# Mutating a nanobody against a Spo0A homolog

The target is a homolog of stage 0 sporulation protein A (Spo0A) from Bacillota, possibly a single domain of it. The binder is a 119-residue nanobody.

Target sequence: MRILIAEDDLGSRVYMQHFLKCFGECDLTADGIETVDAFLMAWEEGEPYDLICLDIMMPKLDGLKVLKIIRDLEKKDRLKKISRQPSL

Starting nanobody: QVQLQESGGGLVQAGGSLRLSCAASGTSIKYSSIGWYRQAPGKQREWVAGIIYKDVTSYADFVKGRFTISRDNAKNTVFLQMNSLKPEDTAVYYCNREGSYRSDEGNPWGKGTQVTVSS

Computed backbone of the complex, before any changes:
Amino acid sequence: MRILIAEDDLGSRVYMQHFLKCFGECDLTADGIETVDAFLMAWEEGEPYDLICLDIMMPKLDGLKVLKIIRDLEKKDRLKKISRQPSL
Amino acid sequence: QVQLQESGGGLVQAGGSLRLSCAASGTSIKYSSIGWYRQAPGKQREWVAGIIYKDVTSYADFVKGRFTISRDNAKNTVFLQMNSLKPEDTAVYYCNREGSYRSDEGNPWGKGTQVTVSS
């Protein structure tokens, strides 16, 4: 299982990685642009993420805008459904 | 690993326009994420806009539709079109690589290009 953890807070990011690593490989990002970049790289490699844990409050591109970009790309290419996690 | 050169700054009246260039050398920027940043004297550098793979764009809230980021792959250059300029836009503008996922390397900052907006 391939997991993307998008979280700008270092403590939260490390905690989530520690908790989720038993379920699969975790990739970490800290802002919205880095997150979209990671999503697109995985998609172009043919190994899309199975789970995306997305914080709403992130620098450069907030999680709602990230989610909109991901949904638009999935609509065109029928990628796996993405789990949404709000910041609270 | 990518060398970026900022240009196109200058002195302009409020309400005017400037087009900044971020010319890349060494490697193609077709698949790179490039951002524009600015720094006024005594302030921290702040993000202005970014262009991502497949020309997806994002802007800081203060831009409010006044700036447009674009990429010309034939020229290996990213542009920032700045319209309706205000005195608070006065700063040194820098471009840099963004979204270096799975890479810990930072790209060094260039000298930047000065934008001065008079009232």
């Amino acid at each position: 299982m391939r997991i993307l953890i998008a979280e700008d807070d270092l403590g939260s990011r490390v905690y989530m990685q520690h908790f989720l690593k038993c379920f699969g490989e975790c990739d970490l990002t800290a802002d919205g642009i880095e997150t979209v970049d990671a999503f697109l790289m995985a998609w172009e490699e043919g190994e899309p993420y199975d789970l995306i844990c997305l914080d709403i409050m992130m620098p450069k591109l907030d999680g709602l805008k990230v989610l909109k970009i991901i949904r638009d790309l999935e609509k065109k290419d029928r990628l796996k459904k993405i789990s949404r996690q709000p910041s609270l | 690993q990518v060398q970026l050169q900022e240009s196109g700054g200058g002195l302009v009246q409020a309400g005017g326009s400037l087009r900044l260039s971020c010319a890349a050398s060494g490697t193609s920027i077709k698949y790179s994420s490039i951002g524009w940043y600015r720094q006024a004297p005594g302030k921290q550098r702040e993000w202005v806009a970014g262009i991502i793979y497949k020309d997806v764009t994002s802007y800081a809230d203060f831009v409010k539709g006044r700036f447009t980021i674009s990429r010309d792959n034939a020229k290996n250059t990213v542009f920032l079109q700045m319209n309706s300029l205000k005195p608070e836009d006065t700063a040194v503008y820098y471009c840099n690589r963004e979204g270096s996922y799975r890479s810990d390397e930072g790209n060094p900052w260039g000298k930047g290009t000065q934008v001065t907006v008079s009232s």

Residues are numbered sequentially along each chain, without an antibody numbering scheme. The site centres on a target helix where nonpolar Ile33, Val36, Ala38, Leu40 and Met41 mingle with acidic Glu34, Asp37 and Glu45. Nearby lie a loop bearing Lys60 and Leu61, and a helical surface with Lys65, Ile69, Leu73 and Lys76.

All structures and binding outcomes here come from computation rather than experiment. Every mutation is in the binder and is made on the best design so far, initially the starting nanobody.

## Val56→Ser/Ser58→Arg/Tyr101→Asp

This variant is predicted to associate less readily than the starting design. It has no reliable modelled pose. Originally, CDR2 Val56 rests on target Ile69, Ser58 hydrogen-bonds to the target's Lys60 backbone, and CDR3 Tyr101 to target Asp27. Arginine near lysine and aspartate near aspartate could both repel, but neither is tested alone.

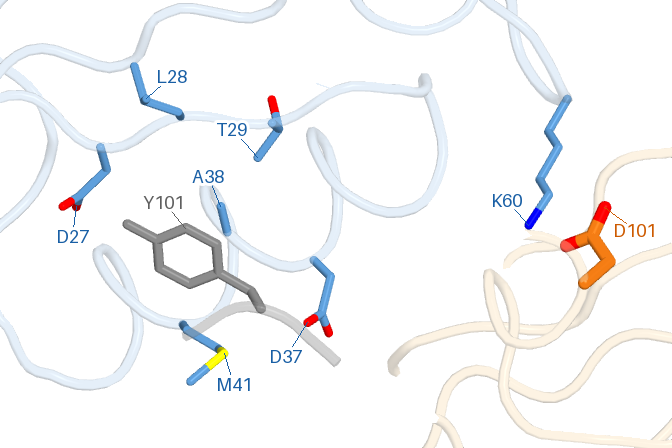
Tyr101→Asp laid onto the earlier pose near target Asp27, Thr29 and Ala38, with the old side chain gray, the new orange and target residues blue. Dashes in these pictures mark polar contacts in a single prediction; some don't hold up in repeat predictions, and the text doesn't count them.

## Tyr101→Phe

The computed verdict on binding is about steady, and the mutation is not kept. Phenylalanine gives up the hydrogen bond to target Asp27 but still lies against Asp27, Thr29 and Ala38, and reaches Met41. The hydroxyl appears dispensable.

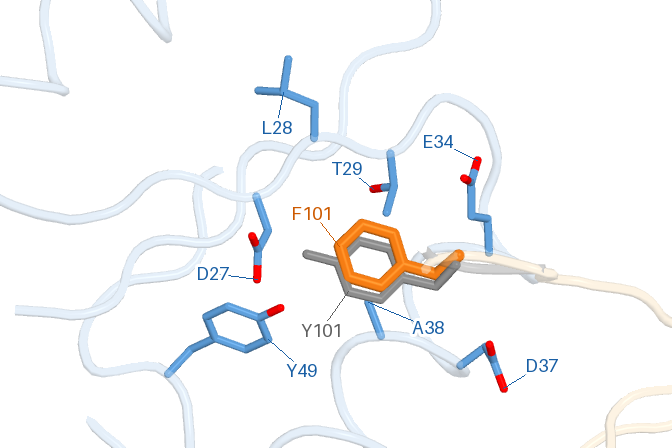
Tyr101→Phe beside target Asp27, Thr29 and Ala38.

## Gly50→Ile/Tyr53→Phe/Ser58→Gly

These CDR2 mutations give what is predicted to be a poorer binder. Beforehand, Gly50 grazes target Ile33, Tyr53 covers target Leu40 and Glu44, and Ser58 holds its backbone hydrogen bond. Isoleucine may crowd the space glycine leaves, though no dependable pose emerges to show it.

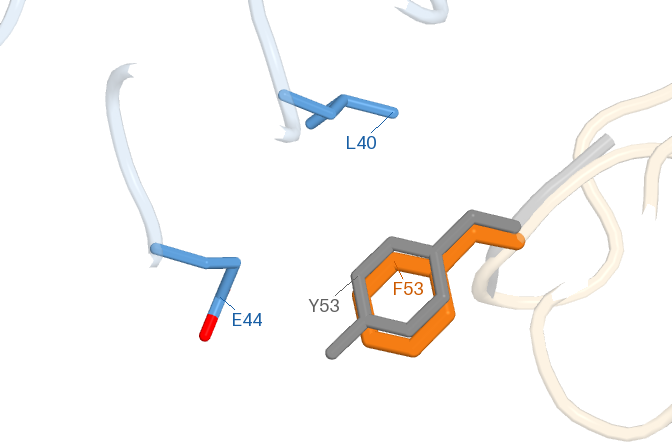
Tyr53→Phe laid onto the earlier pose beside target Leu40 and Glu44.

## Gly50→Phe/Gly99→Phe

Introduced together, these mutations are a predicted setback, and the binder's placement becomes uncertain. The glycines lie at the edge of contact, Gly50 with target Ile33 and CDR3 Gly99 with target Glu34 and Asp37. One or both positions may lack room for a ring.

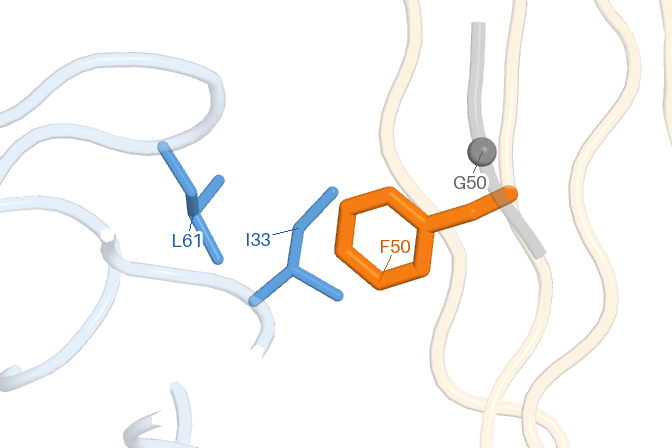
Gly50→Phe near target Ile33 and Leu61.

## Ser33→Leu

Relative to the best design so far, this CDR1 mutation weakens the predicted association. The binder's Ser33 only brushes target Ile33 and Asp37. Leucine may be too bulky there, although the variant yields no trustworthy pose.

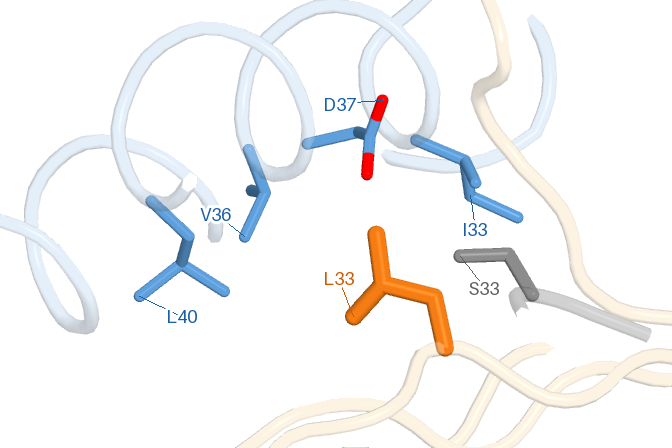
Ser33→Leu near target Ile33, Val36 and Asp37.

## Ser58→Ala

This variant is expected to associate more readily and becomes the best design so far. Alanine trades the hydrogen bond to the target's Lys60 backbone for contact with target Leu61, which framework Trp47 now meets too. Binder Ile52 also reaches target Asp37, while Tyr53 leaves Leu40. A small nonpolar group seems to suit the neighbouring leucine better than a hydroxyl.

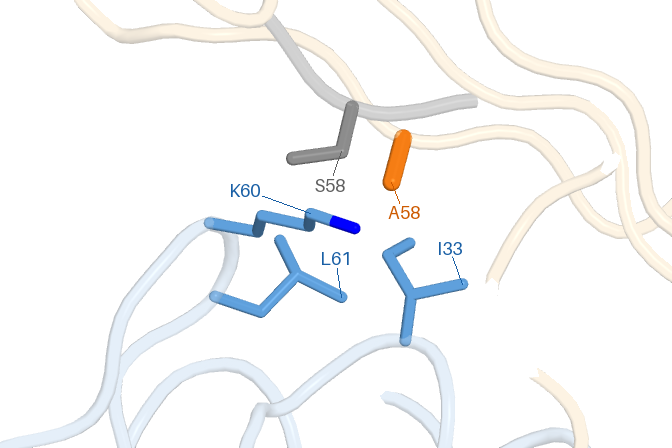
Ser58→Ala beside target Ile33, Lys60 and Leu61.

## Ile52→Leu/Tyr53→Lys

Predicted binding is essentially steady, and the pair is not retained. Leu52 keeps isoleucine's contacts with target Ile33 and Val36, though not Asp37. Lys53 only skims the helix, giving up tyrosine's hydrogen bond to target Glu44, and binder Lys54 loses its salt bridge to that residue. Bonding to Glu44 thus appears optional.

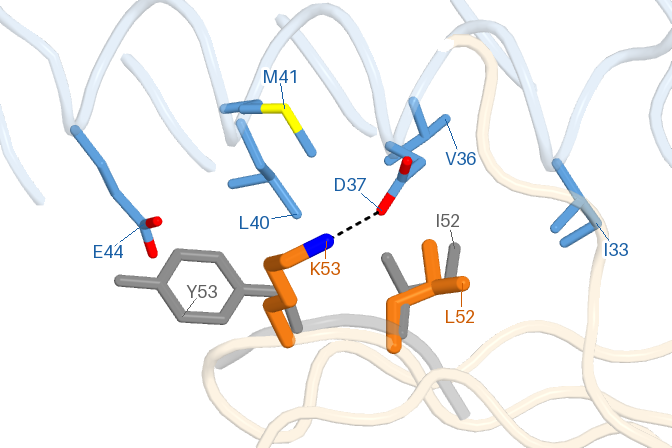
Ile52→Leu/Tyr53→Lys along target Ile33, Val36, Leu40 and Glu44.

## Tyr53→Glu/Gly99→Ser/Ser100→Arg

The modelled result is a poorer binder than the best design so far. Arg100 turns a hydrogen bond with target Asp37 into a salt bridge, and Ser99, like glycine, makes only glancing contact. Glu53, however, places a negative charge beside target Glu44, tyrosine's former partner. Repulsion is a plausible cause, though not isolated.

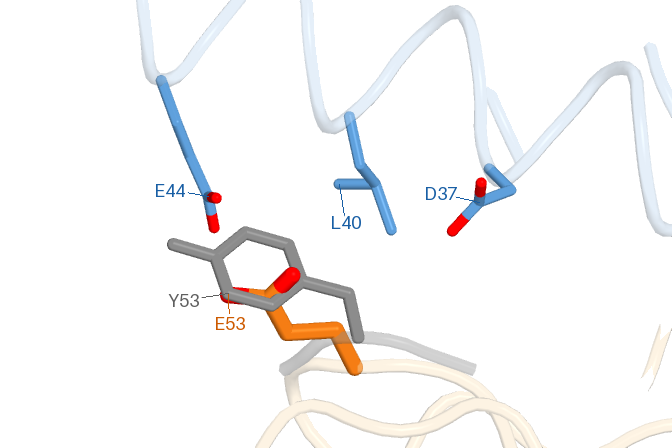
Tyr53→Glu near target Asp37, Leu40 and Glu44.

## Ser33→Pro/Gly99→Lys

In this binder the pair is a predicted improvement, and both mutations join Ala58. Pro33 rests against target Asp37, to which serine was hydrogen-bonded, and Lys99 lies along target Glu34, which glycine scarcely reached. Binder Ser100 loses its bond to Asp37, while Tyr101 gains a backbone hydrogen bond to Glu34 and packing on Thr29 and Glu34. Proline may steady CDR1 and lysine may complement the acidic helix, but their shares are unknown.

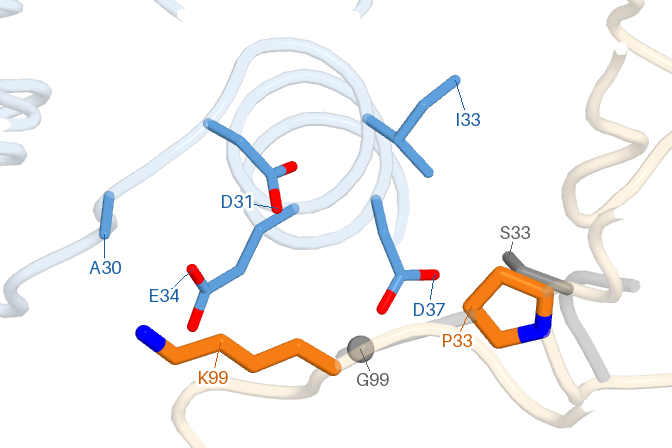
Ser33→Pro/Gly99→Lys beside target Ile33, Glu34 and Asp37.

## Ile52→Thr

Against the best design so far, this mutation weakens the computed association. Threonine retains target Val36 and Asp37 but loses Ile33, which both isoleucine and leucine cover. A new hydrogen bond from the binder's Tyr53 backbone to Asp37 does not compensate, suggesting that position 52 needs a larger nonpolar side chain.

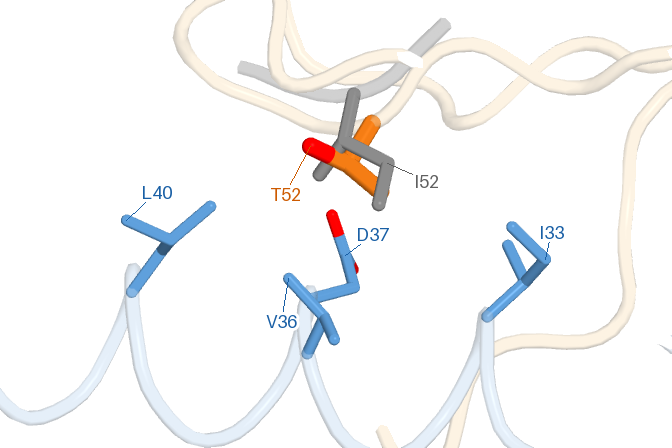
Ile52→Thr beside target Ile33, Val36 and Asp37.

## Lys54→Leu/Glu98→Asp

This variant is predicted to associate less readily. Leu54 forfeits the salt bridge to target Glu44 and hardly touches anything. In CDR3, Asp98 preserves glutamate's contact with target Ile33 and salt bridge to Lys60, but Tyr101 loses its backbone bond to target Glu34. Since the Glu44 bridge seemed expendable earlier, the shorter acid may be shifting the loop, though either mutation could be responsible.

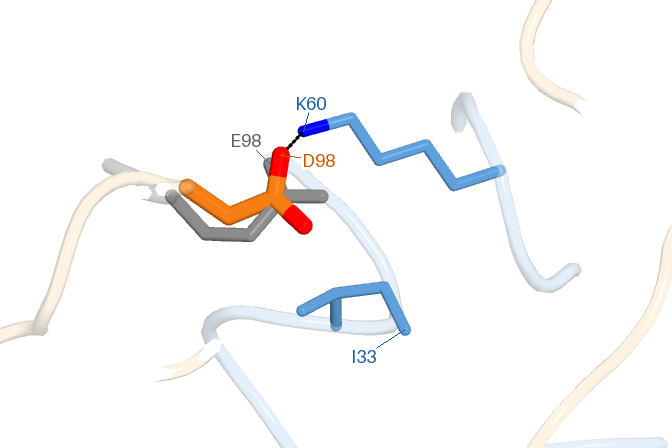
Glu98→Asp beside target Ile33 and Lys60.

## Ser100→Lys

The computed verdict is that binding worsens. Serine grazes target Glu34, whereas lysine grazes Asp37 without forming a salt bridge, and binder Tyr101 again loses its backbone bond to Glu34. Positive charge near an acidic helix is apparently not enough.

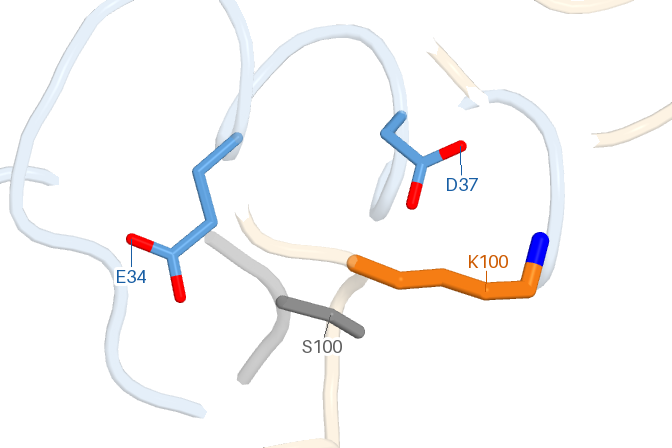
Ser100→Lys near target Glu34 and Asp37.

## Ile52→Thr/Glu98→Asp/Lys99→Gly

The prediction is of a far poorer binder than the best design so far. Thr52 now only skims target Ile33, Val36 and Asp37. Gly99 gives up lysine's packing on target Glu34, and the bond from Tyr101 to Glu34 goes too, although Asp98 still pairs with target Lys60. Loosening CDR2 and CDR3 together probably compounds the cost of threonine alone.

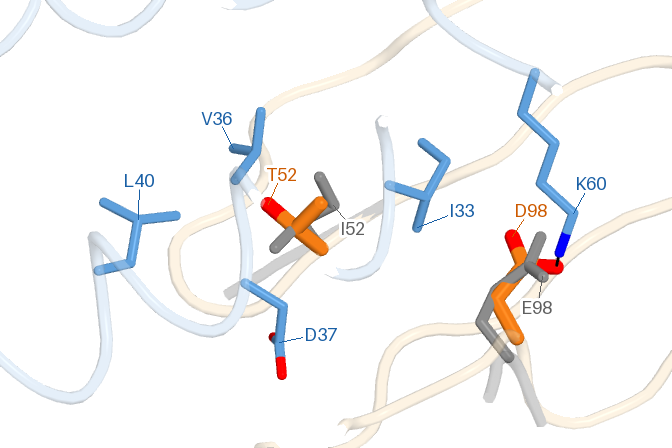
Ile52→Thr/Glu98→Asp near target Ile33, Val36, Asp37 and Lys60.

## Lys54→Arg

This exchange is roughly neutral for predicted binding, so lysine stays. Arginine forms the same salt bridge with target Glu44. Binder Val56 slips off target Leu40 at no evident cost.

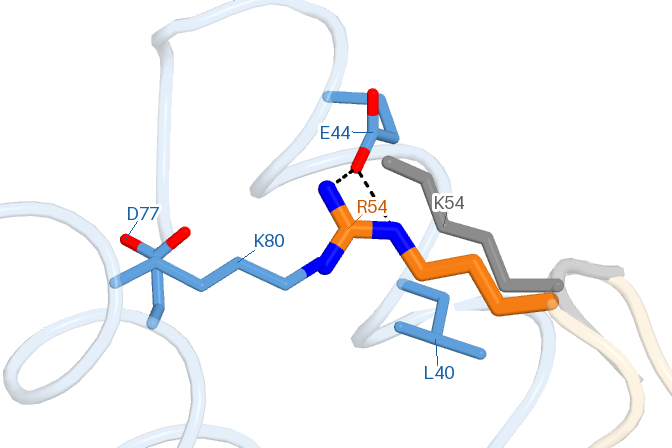
Lys54→Arg near target Leu40 and Glu44.

## Val56→His/Ala58→Val/Lys99→Arg

Together these mutations greatly weaken the modelled association. His56 meets target Ile69 in place of Leu40 and Leu73, Val58 adds target Ile33 to Leu61, and Arg99 leaves target Glu34 for Met41 and a salt bridge with Asp37. The contacts look reasonable and do not explain so large a loss.

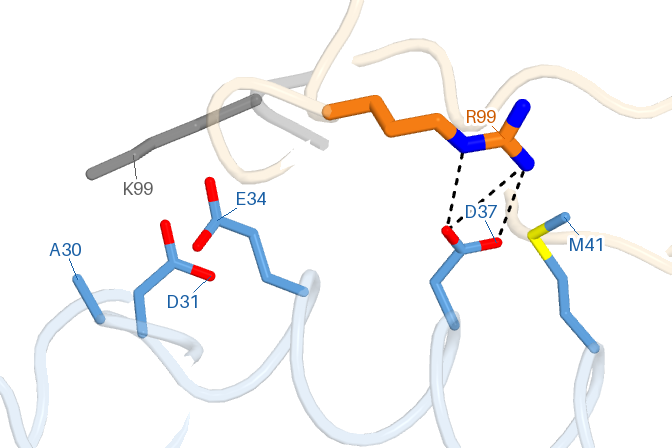
Lys99→Arg near target Glu34, Asp37 and Met41.

## Ser100→Ala

This variant is expected to associate less readily than the best design so far. Alanine, like serine, scarcely touches the target. Neighbouring residues gain polar bonds, including a salt bridge from Lys99 to target Glu34, while packing on target Thr29, Leu40 and Met41 is lost. With lysine also unfavourable here, serine may act indirectly by shaping CDR3.

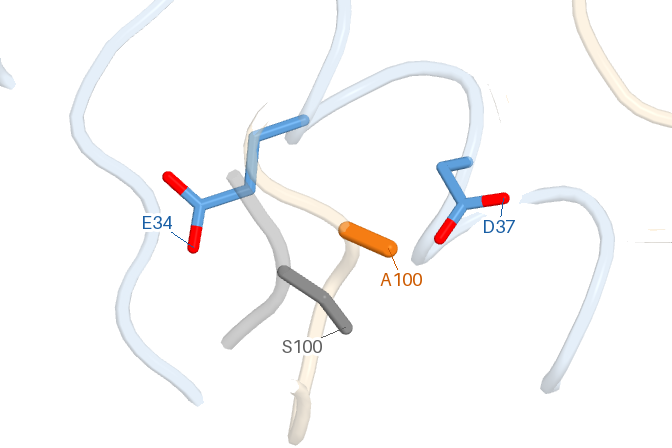
Ser100→Ala near target Glu34 and Asp37.

## Val56→Glu

Predicted binding worsens sharply. Glutamate keeps valine's contact with target Leu73, loses Leu40 and gains a salt bridge to Lys76. Losing Leu40 was harmless with Lys54→Arg, so the likelier cost is stripping water from a charged group beside a nonpolar patch.

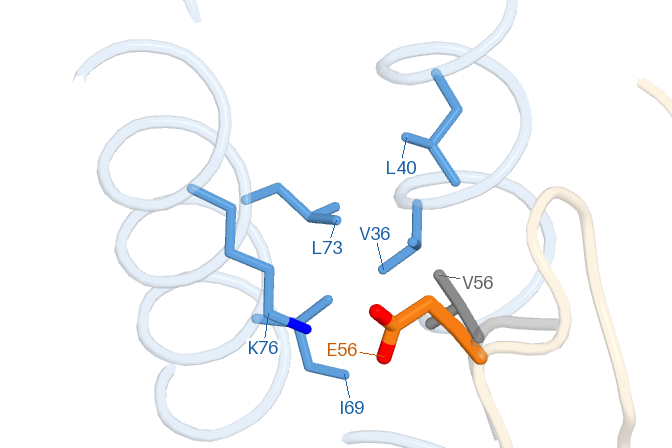
Val56→Glu among target Leu40, Ile69, Leu73 and Lys76.

## Tyr53→Ser/Ala58→Pro/Tyr101→Val

This is predicted to be a better binder, and all three mutations are carried forward. Ser53 gives up tyrosine's packing on target Met41 and Glu44, Pro58 stays on target Leu61, and Val101 retains only target Ala38. Binder Lys54 lets go of Glu44, while Asp55 gains a salt bridge to target Lys76. Smaller side chains and a rigid proline may let the binder settle differently, but no single mutation can be credited.

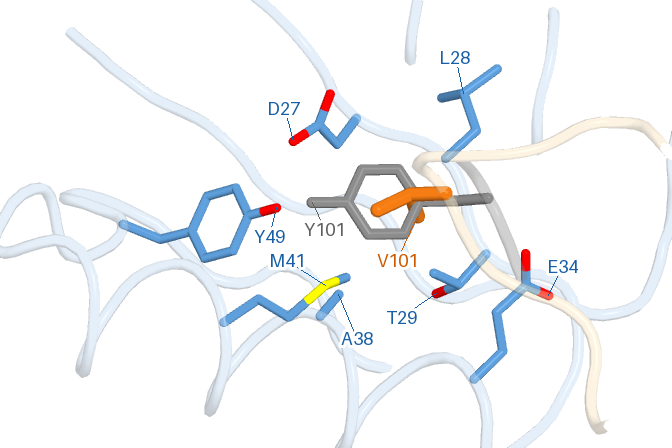
Tyr101→Val near target Thr29, Glu34 and Ala38.

## Ser53→Thr/Lys54→Leu/Pro58→Ala

Introduced into the best design so far, this set is a large predicted setback. Thr53, like serine, only brushes target Leu40, as does Leu54, replacing a lysine with no stable partner. Ala58 still meets target Leu61. The clearer changes are indirect: binder Ile52 shifts from target Ile33 to Leu40, and Asp55 loses Lys76. CDR2 seems to reseat, though the responsible mutation is unknown.

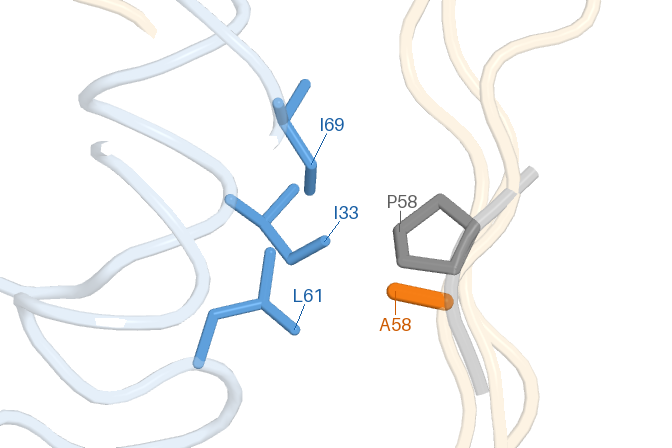
Pro58→Ala near target Ile33, Leu61 and Ile69.

## The resulting design

The best design overall carries Ser33→Pro/Tyr53→Ser/Ser58→Pro/Gly99→Lys/Tyr101→Val. It is predicted to bind far better than the starting nanobody, with a confidently modelled interface.

Final sequence: QVQLQESGGGLVQAGGSLRLSCAASGTSIKYSPIGWYRQAPGKQREWVAGIISKDVTPYADFVKGRFTISRDNAKNTVFLQMNSLKPEDTAVYYCNREKSVRSDEGNPWGKGTQVTVSS

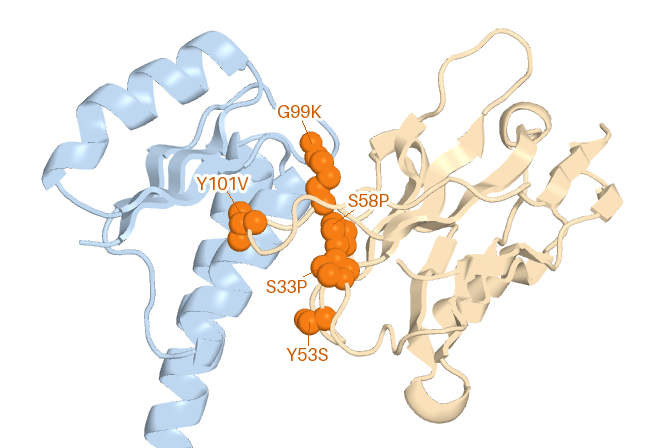
The final complex, with the target pale blue, the binder pale orange and side chains that differ from the start as orange spheres.

## What this target wants from a binder

The predictions favour nonpolar cover for target Ile33, Val36, Leu61 and Leu73. Binder Trp47 and a sizeable aliphatic residue at 52 cover Ile33, Val56 meets Leu73, and a compact nonpolar residue at 58, proline in the best design, lies on Leu61. Along the acidic helix, binder Pro33 rests on target Asp37, Lys99 on Glu34 and Val101 on Ala38. Neither position 53 nor 101 needs an aromatic ring in this setting.

Polar pairs surround this core. Binder Tyr37 and Glu98 hold target Lys60, while binder Asp55, Asp61 and Arg102 pair with target Lys76, Lys65 and Glu45 respectively. Most of these were never mutated, so their individual worth is untested.

The predictions disfavour threonine at binder position 52, glutamate at 56, leucine at 33, and lysine or alanine in place of Ser100. Bulk at 50 and acids at 53 or 101 are also suspect, though seen only in combinations. A new salt bridge is no guarantee of better predicted binding, and appears most useful when the nonpolar packing stays intact.